A binder for this PAS domain-containing protein from Oscillatoriales faces a mixed surface. Acidic and basic side chains lie among aliphatic and aromatic ones, so covering the nonpolar groups risks stripping water from charges that then need a partner. The binder here is a nanobody (VHH), numbered sequentially along its chain rather than by an antibody scheme. All structures and binding effects are computational predictions, and none comes from experiment.

Target sequence: MYPSYIAGTDQLYPDDNLPLERAWRGESVVVDDIEVHQPDRIIPVEARARPIHDAHGNITFAITTFQDINERQKAEA

Starting nanobody: QVQLQESGGGLVQAGGSLRLSCAASGSISSIDGAGWYRQAPGKEREFVATIGSSGSTNYADSVKGRFTISRDNAKNTVYLQMNSLKPEDTAVYYCAVRRYPPDNPFVARPYWGQGTQVTVSS

Folding the sequences together gives this model.
């Protein structure tokens, strides 16, 4: 498992603020303040998370999609 | 396979208390996150309380100060202490537990209980 950090810091991303956990609380969120630290590189990501309900109203799972935003951040700098 | 067993629901007068339990069994060695949700007839299921792997808790505004979520990791059990119950708390309460796979921290496998009825009379 590769840890996630608050972007631009060495602070671990709080587990109760992870996009997937927010989606389990019913939030639909888009965040770009996450960096995934791999052994050889740091990957800035945009994460989108939302709950998925079935026909009975159950949250069957939460979906998180991730986009590596390194090239976008370089262009914005 | 994972099974969730909810218990502790029932009928209670307004102002009363109930304690819900949710025990996870089967092929699950640990719980990464857990929560309680509720659904009143004709309404969508709503978040009530969650507890993370670090023990961090979050509550819906409607239950803050009245409900307390807790967990016993040795028993893979999650609890919801409900105090100062109001008629609007009447709903079926569902337990959900989550695990994050070791190789993908951004996906969680959800497991849901069958629900336990809580009825608060005035």
């Amino acid at each position: 498992m590769y840890p996630s950090y608050i972007a631009g810091t060495d602070q671990l991303y709080p587990d109760d603020n992870l996009p997937l956990e927010r989606a389990w609380r019913g939030e639909s969120v888009v965040v770009d303040d996450i960096e995934v630290h791999q052994p050889d590189r740091i990957i800035p990501v945009e994460a989108r998370a939302r709950p998925i309900h079935d026909a009975h109203g159950n949250i069957t799972f939460a979906i998180t999609t991730f986009q590596d935003i390194n090239e976008r951040q370089k262009a914005e700098a | 396979q994972v099974q969730l067993q909810e218990s502790g629901g029932g009928l209670v007068q307004a102002g009363g208390s109930l304690r819900l339990s949710c025990a996870a069994s089967g092929s699950i060695s640990s719980i990464d996150g857990a929560g309680w949700y509720r659904q009143a007839p004709g309404k969508e299921r709503e978040f009530v309380a969650t507890i993370g792997s670090s023990g961090s808790t979050n509550y819906a505004d409607s239950v803050k100060g009245r409900f307390t979520i807790s967990r016993d990791n040795a028993k893979n059990t999650v609890y919801l202490q409900m105090n100062s119950l109001k008629p609007e708390d009447t709903a079926v309460y569902y337990c959900a537990v989550r695990r994050y796979p070791p190789d993908n921290p951004f996906v969680a496998r959800p497991y849901w209980g069958q629900g336990t009825q809580v009825t608060v009379s005035s």

The starting design is the current lead at the outset, and it has no reliably modelled position on the target.

## Trial 1

Pro110→Asp, in the nanobody's CDR3, is predicted to destabilize the complex. The edit trades a rigid ring for a flexible, negatively charged residue. Neither version docks convincingly, so no contact accounts for the loss.

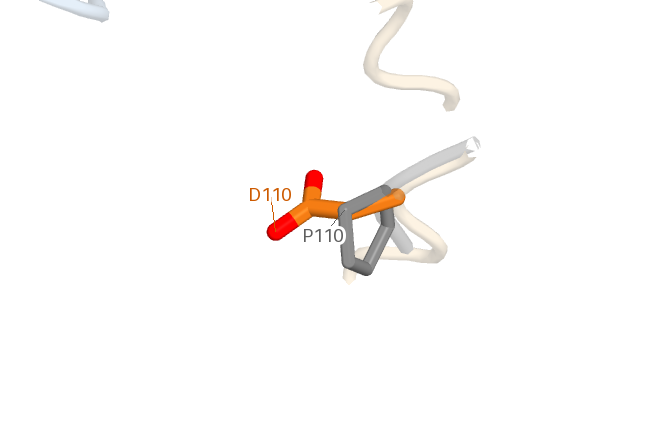
Pro110→Asp, with the old binder overlaid on the new pose and no target residue in range; close-ups show old side chains in gray, new ones in orange and target residues in blue. Here and below, any dashes link polar atoms that lie close in one sampled model; the text counts only contacts that most of the models share.

## Trial 2

With Asn58→His in CDR2, predicted binding is essentially unchanged. Imidazole, like an amide, can donate and accept hydrogen bonds, which may make the exchange tolerable. The pose remains uncertain, and the edit is not kept.

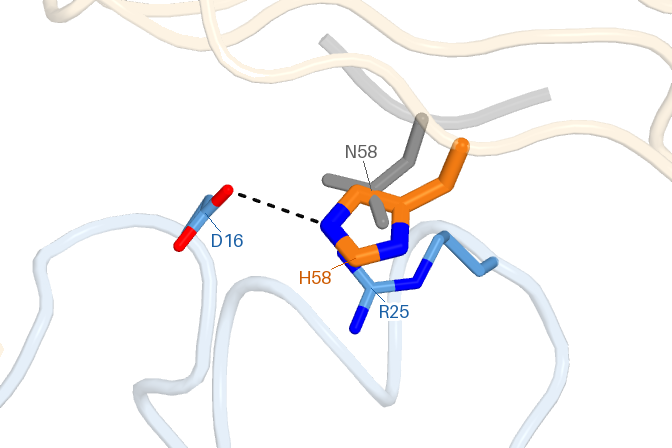
Asn58→His, shown with target Asp16 and Arg25.

## Trial 3

The modelled interface deteriorates with Arg98→Leu. This CDR3 edit replaces a long cationic side chain with a branched hydrocarbon. Without a dependable pose, it is unclear whether charge or shape is responsible.

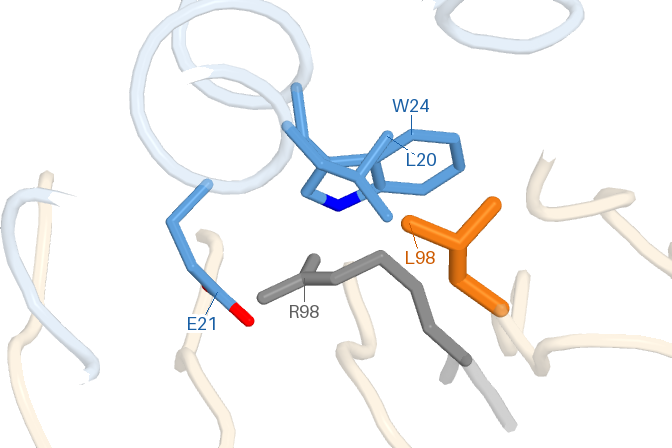
Arg98→Leu, shown with target Leu20, Glu21 and Trp24.

## Trial 4

Arg98→Phe is predicted to weaken binding. An aromatic ring offers a broad, flat surface but, like leucine, no charge. The shared outcome hints that the charge matters, although the docking is too uncertain to identify a partner.

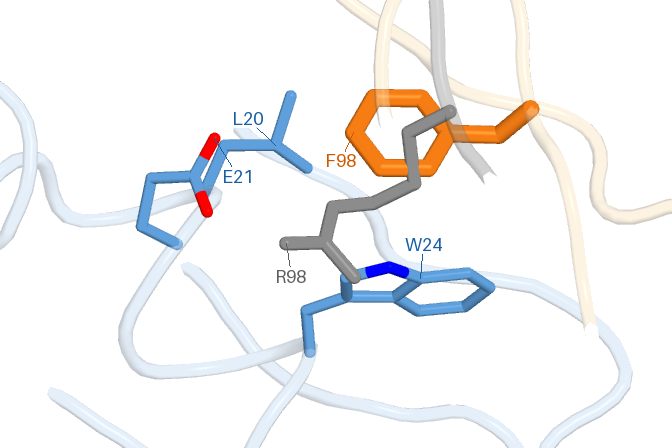
Arg98→Phe, shown with target Leu20, Glu21 and Trp24.

## Trial 5

Ser53→Val, in CDR2, leaves the modelled interface about as it was. A small hydroxyl-bearing residue gives way to a nonpolar branch, the nanobody still has no settled position, and serine stays.

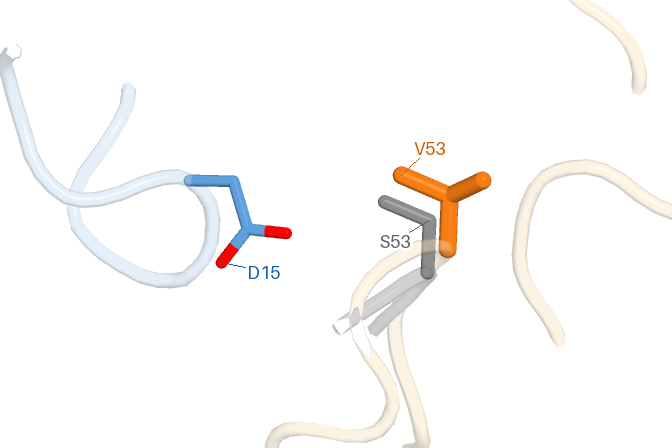
Ser53→Val, shown with target Asp15.

## Trial 6

Pro102→Leu has no appreciable effect on predicted binding. Leucine should loosen the CDR3 backbone and add hydrophobic surface, but no well-defined complex results. The edit is set aside.

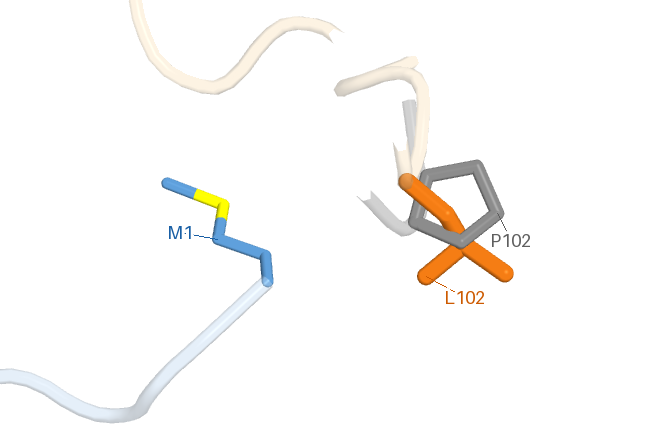
Pro102→Leu, shown with target Met1.

## Trial 7

Asn58→Asp is predicted to destabilize the complex. Aspartate has nearly the shape of asparagine but is anionic and lacks a side-chain hydrogen-bond donor. Since histidine is tolerated, either difference could be the cause, and the uncertain poses cannot settle which.

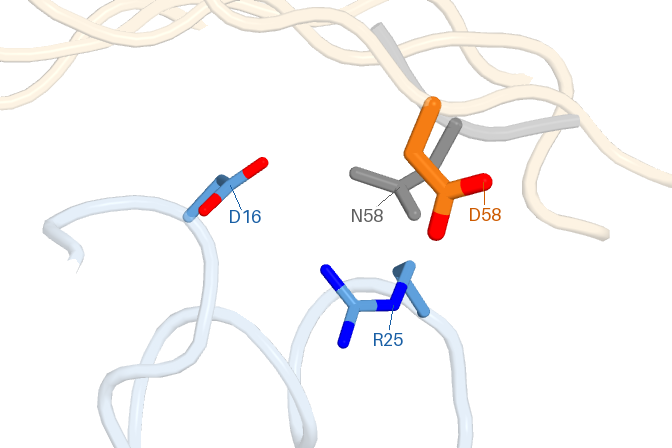
Asn58→Asp, shown with target Asp16 and Arg25.

## Trial 8

For Arg98→Gly, the prediction is weaker binding. Removing the side chain fares poorly, as leucine and phenylalanine do, so excess bulk is an unlikely common cause. Loss of the positive charge fits all three, though no reliable contacts support the inference.

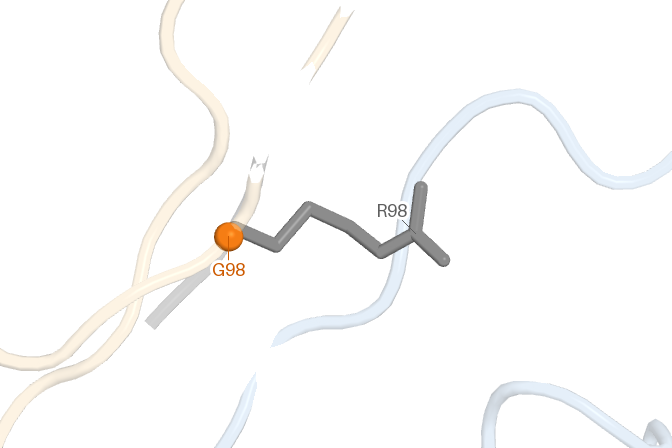
Arg98→Gly, with the old binder overlaid on the new pose and no target residue in range.

## Trial 9

On making Thr50→Asp in CDR2, the modelled interface deteriorates. The edit introduces a charge and removes threonine's β-branch. The pose is unresolved before and after, so contacts offer no explanation.

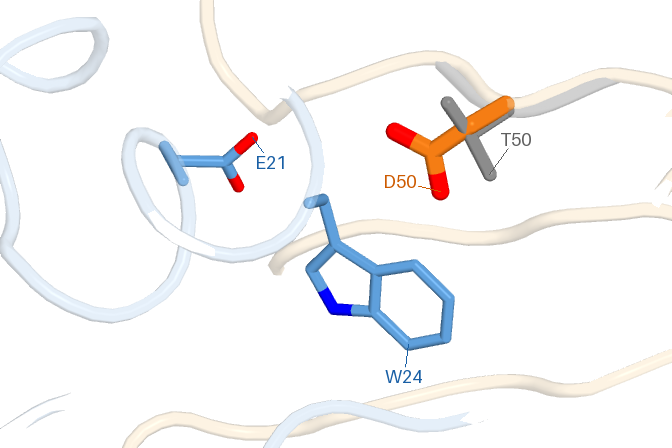
Thr50→Asp, with the old binder overlaid on the new pose, shown with target Glu21 and Trp24.

## Trial 10

Thr50→Val is predicted to weaken binding. Valine keeps threonine's shape with a methyl in place of the hydroxyl. Both replacements lack that hydroxyl, which suggests it is useful, but again no trustworthy pose shows how. The starting design remains the current lead.

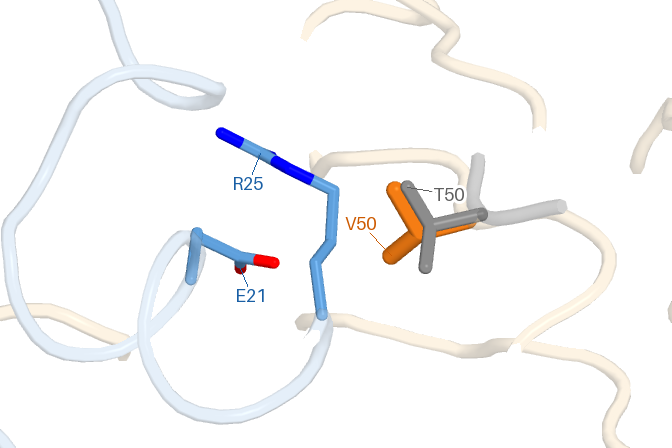
Thr50→Val, shown with target Glu21 and Arg25.

## Trial 11

Pro110→Gly is predicted to stabilize the complex greatly, and it becomes the current lead. The nanobody now adopts a defined pose, in which Gly110 forms a backbone-to-backbone hydrogen bond with Thr60 on a target strand.

Proline has no amide hydrogen and restricts the backbone, so it pairs poorly with a strand. Its removal alone cannot be the explanation, because aspartate also removes it and fares worse. Glycine probably succeeds by combining a free amide with flexibility and no side chain, letting CDR3 lie close against the target.

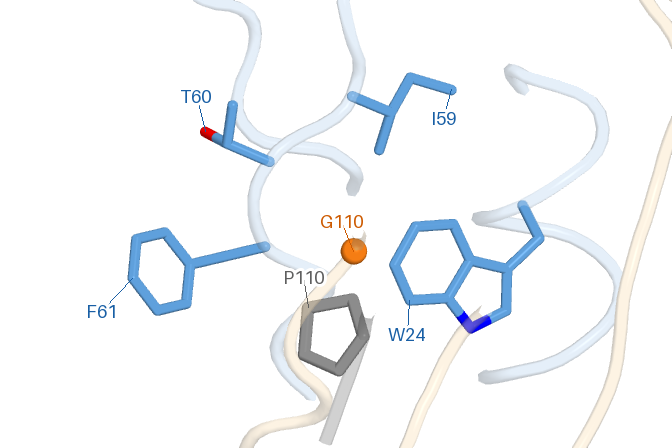
Pro110→Gly, shown with target Trp24, Ile59, Thr60 and Phe61.

## Trial 12

Tyr100→Phe, in CDR3, is predicted to weaken binding relative to the current lead. Tyr100 rests against target Leu20 and hydrogen-bonds to target Glu21 and Trp24. Phenylalanine preserves the Leu20 contact but loses the hydrogen bonds, and nanobody Ser56 also parts from target Asp16.

The residues differ only by a hydroxyl, so this part of the helix appears to reward a ring with a polar tip. Tyrosine is retained.

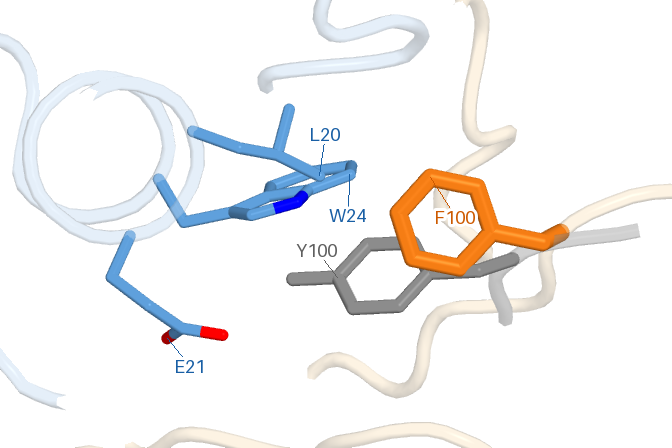
Tyr100→Phe, shown with target Leu20, Glu21 and Trp24.

## Trial 13

The modelled interface improves with Arg98→Lys, which joins Gly110 in the current lead. Like arginine, lysine forms a salt bridge with target Glu21 and lies against target Trp24. This pairing offers a likely reason why the uncharged replacements fare poorly, although they were made in the starting design.

The differences arise nearby. Nanobody Tyr37 gains a hydrogen bond to Trp24, Ala96 gains contact with the same residue, and Phe106 reaches target Met1. Meanwhile, Tyr100 loses its hydrogen bond to Trp24 and Ala108 no longer touches it. The slimmer lysine may let the nanobody settle better around the tryptophan while preserving the charge pair.

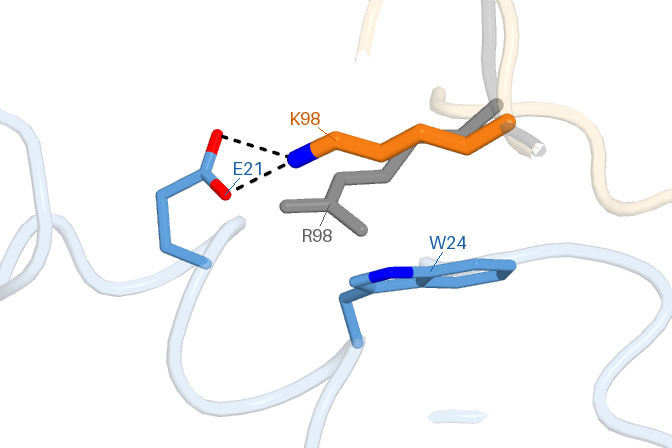
Arg98→Lys, shown with target Glu21 and Trp24.

## Trial 14

Ala108→Tyr, in CDR3, is predicted to destabilize the complex. Ala108 touches target Leu20 and pairs through its backbone with target Ala62. Tyrosine keeps these interactions, adds packing against target Trp24 and Ala62, and hydrogen-bonds to the backbone of Leu20 and Trp24. Nanobody Val107 also gains contact with target Ile63.

The costs lie elsewhere: nanobody Thr50 leaves target Arg25, nanobody Asn58 loses its hydrogen bond to target Asp16, and Tyr100 comes off Leu20. The large ring may act as a wedge between the partners, enriching its own contacts at the expense of the wider fit. Alanine stays.

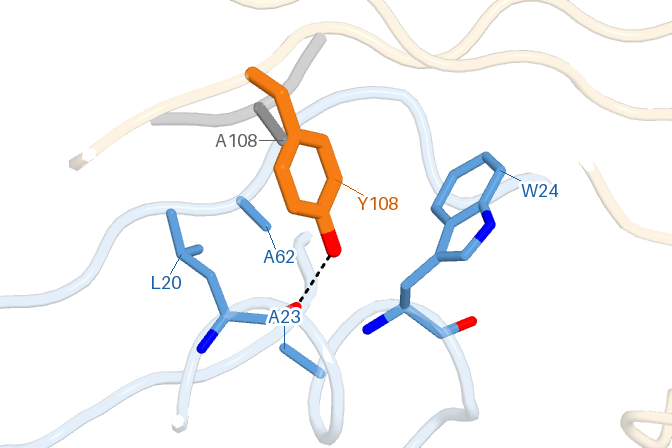
Ala108→Tyr, shown with target Leu20, Ala23, Trp24 and Ala62.

## Trial 15

Pro101→Leu is predicted to strengthen binding and is carried into the current lead. Neither residue has a persistent contact with the target, so the effect appears indirect. Further along CDR3, the backbone of Phe106 gains a hydrogen bond to target Thr64, and Val107 shifts from target Phe61 to Ile63. Releasing the proline constraint may help the loop align with the strand, though the contacts do not establish this.

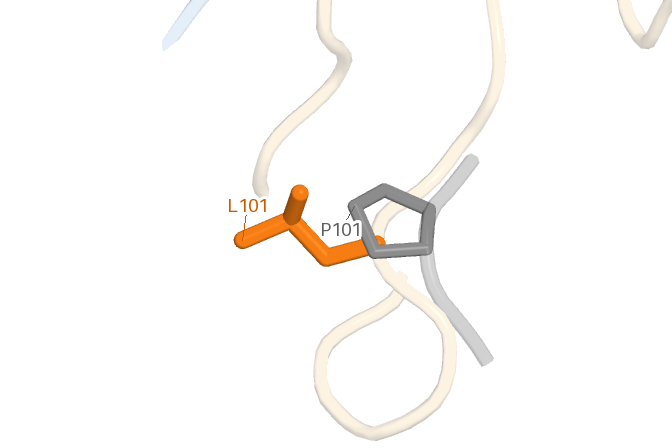
Pro101→Leu, with no target residue close enough to be drawn.

## Trial 16

Ala34→Met, in CDR1, makes little difference to predicted binding. Alanine only grazes target Trp24, and the longer methionine finds no lasting contact. Nanobody Thr50, Ser56 and Phe106 lose their packing on target Arg25, Asp16 and Met1, respectively; the contacts do not explain why this costs so little. The edit is not adopted.

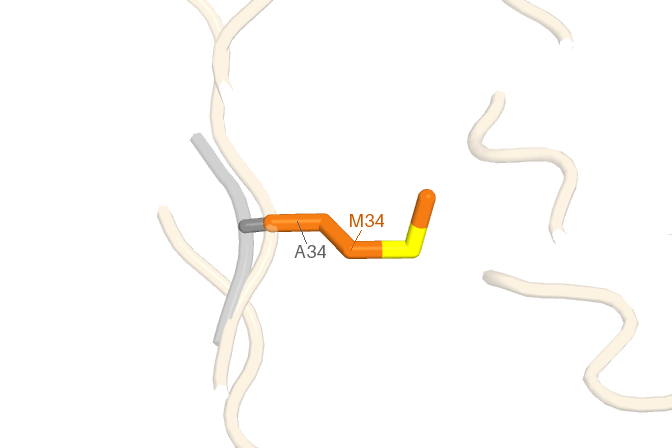
Ala34→Met, with no target residue close enough to be drawn.

## The resulting design

The best design overall carries Arg98→Lys + Pro101→Leu + Pro110→Gly. It is predicted to bind far better than the start, with a confidently modelled interface.

Final nanobody: QVQLQESGGGLVQAGGSLRLSCAASGSISSIDGAGWYRQAPGKEREFVATIGSSGSTNYADSVKGRFTISRDNAKNTVYLQMNSLKPEDTAVYYCAVKRYLPDNPFVARGYWGQGTQVTVSS

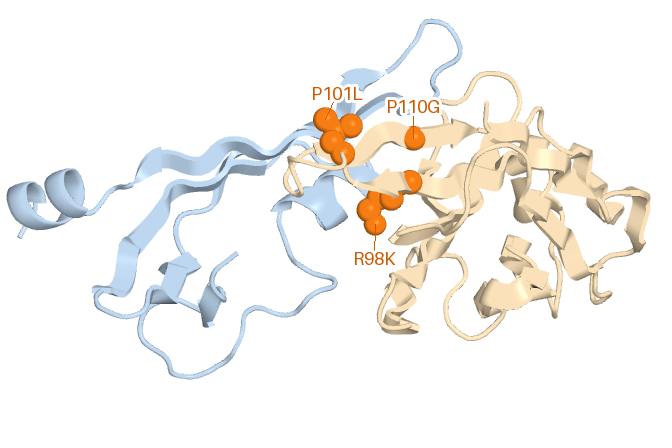
The whole final complex, with the target in pale blue, the binder in pale orange and the side chains that differ from the start as orange spheres.

## What the target asks of a binder

The predictions favor a CDR3 that runs along the target strand, with the backbones of nanobody Phe106, Ala108 and Gly110 bonded to target Thr64, Ala62 and Thr60. Glycine is preferred at 110 and a small residue at 108, while leucine outperforms proline at 101. Side chains complete this stretch: Phe106 covers target Met1, Thr64 and Phe66, Val107 meets Ile63, and Arg109 lies on Phe61.

At the target helix, the models favor a cation at nanobody position 98, preferably lysine, to pair with Glu21 and pack on Trp24. Tyrosine at 100 covers Leu20 and offers its hydroxyl to Glu21.

CDR2 and the framework surround this core. Nanobody Thr50 and Phe47 contact target Arg25, and nanobody Asn58 hydrogen-bonds to target Asp16, an acidic neighbor that plausibly disfavors aspartate at 58. Framework Tyr37 bonds to the backbone of target Trp24, while Arg45 and Trp112 engage the target loop spanning His56 to Ile59. These framework positions were not varied.

The predictions argue against removing the charge at 98, dropping the hydroxyl at 50 or 100, placing aspartate at 58 or 110, and adding a bulky ring at 108. The evidence for positions 50 and 58 is less secure, because it comes from designs without a settled pose.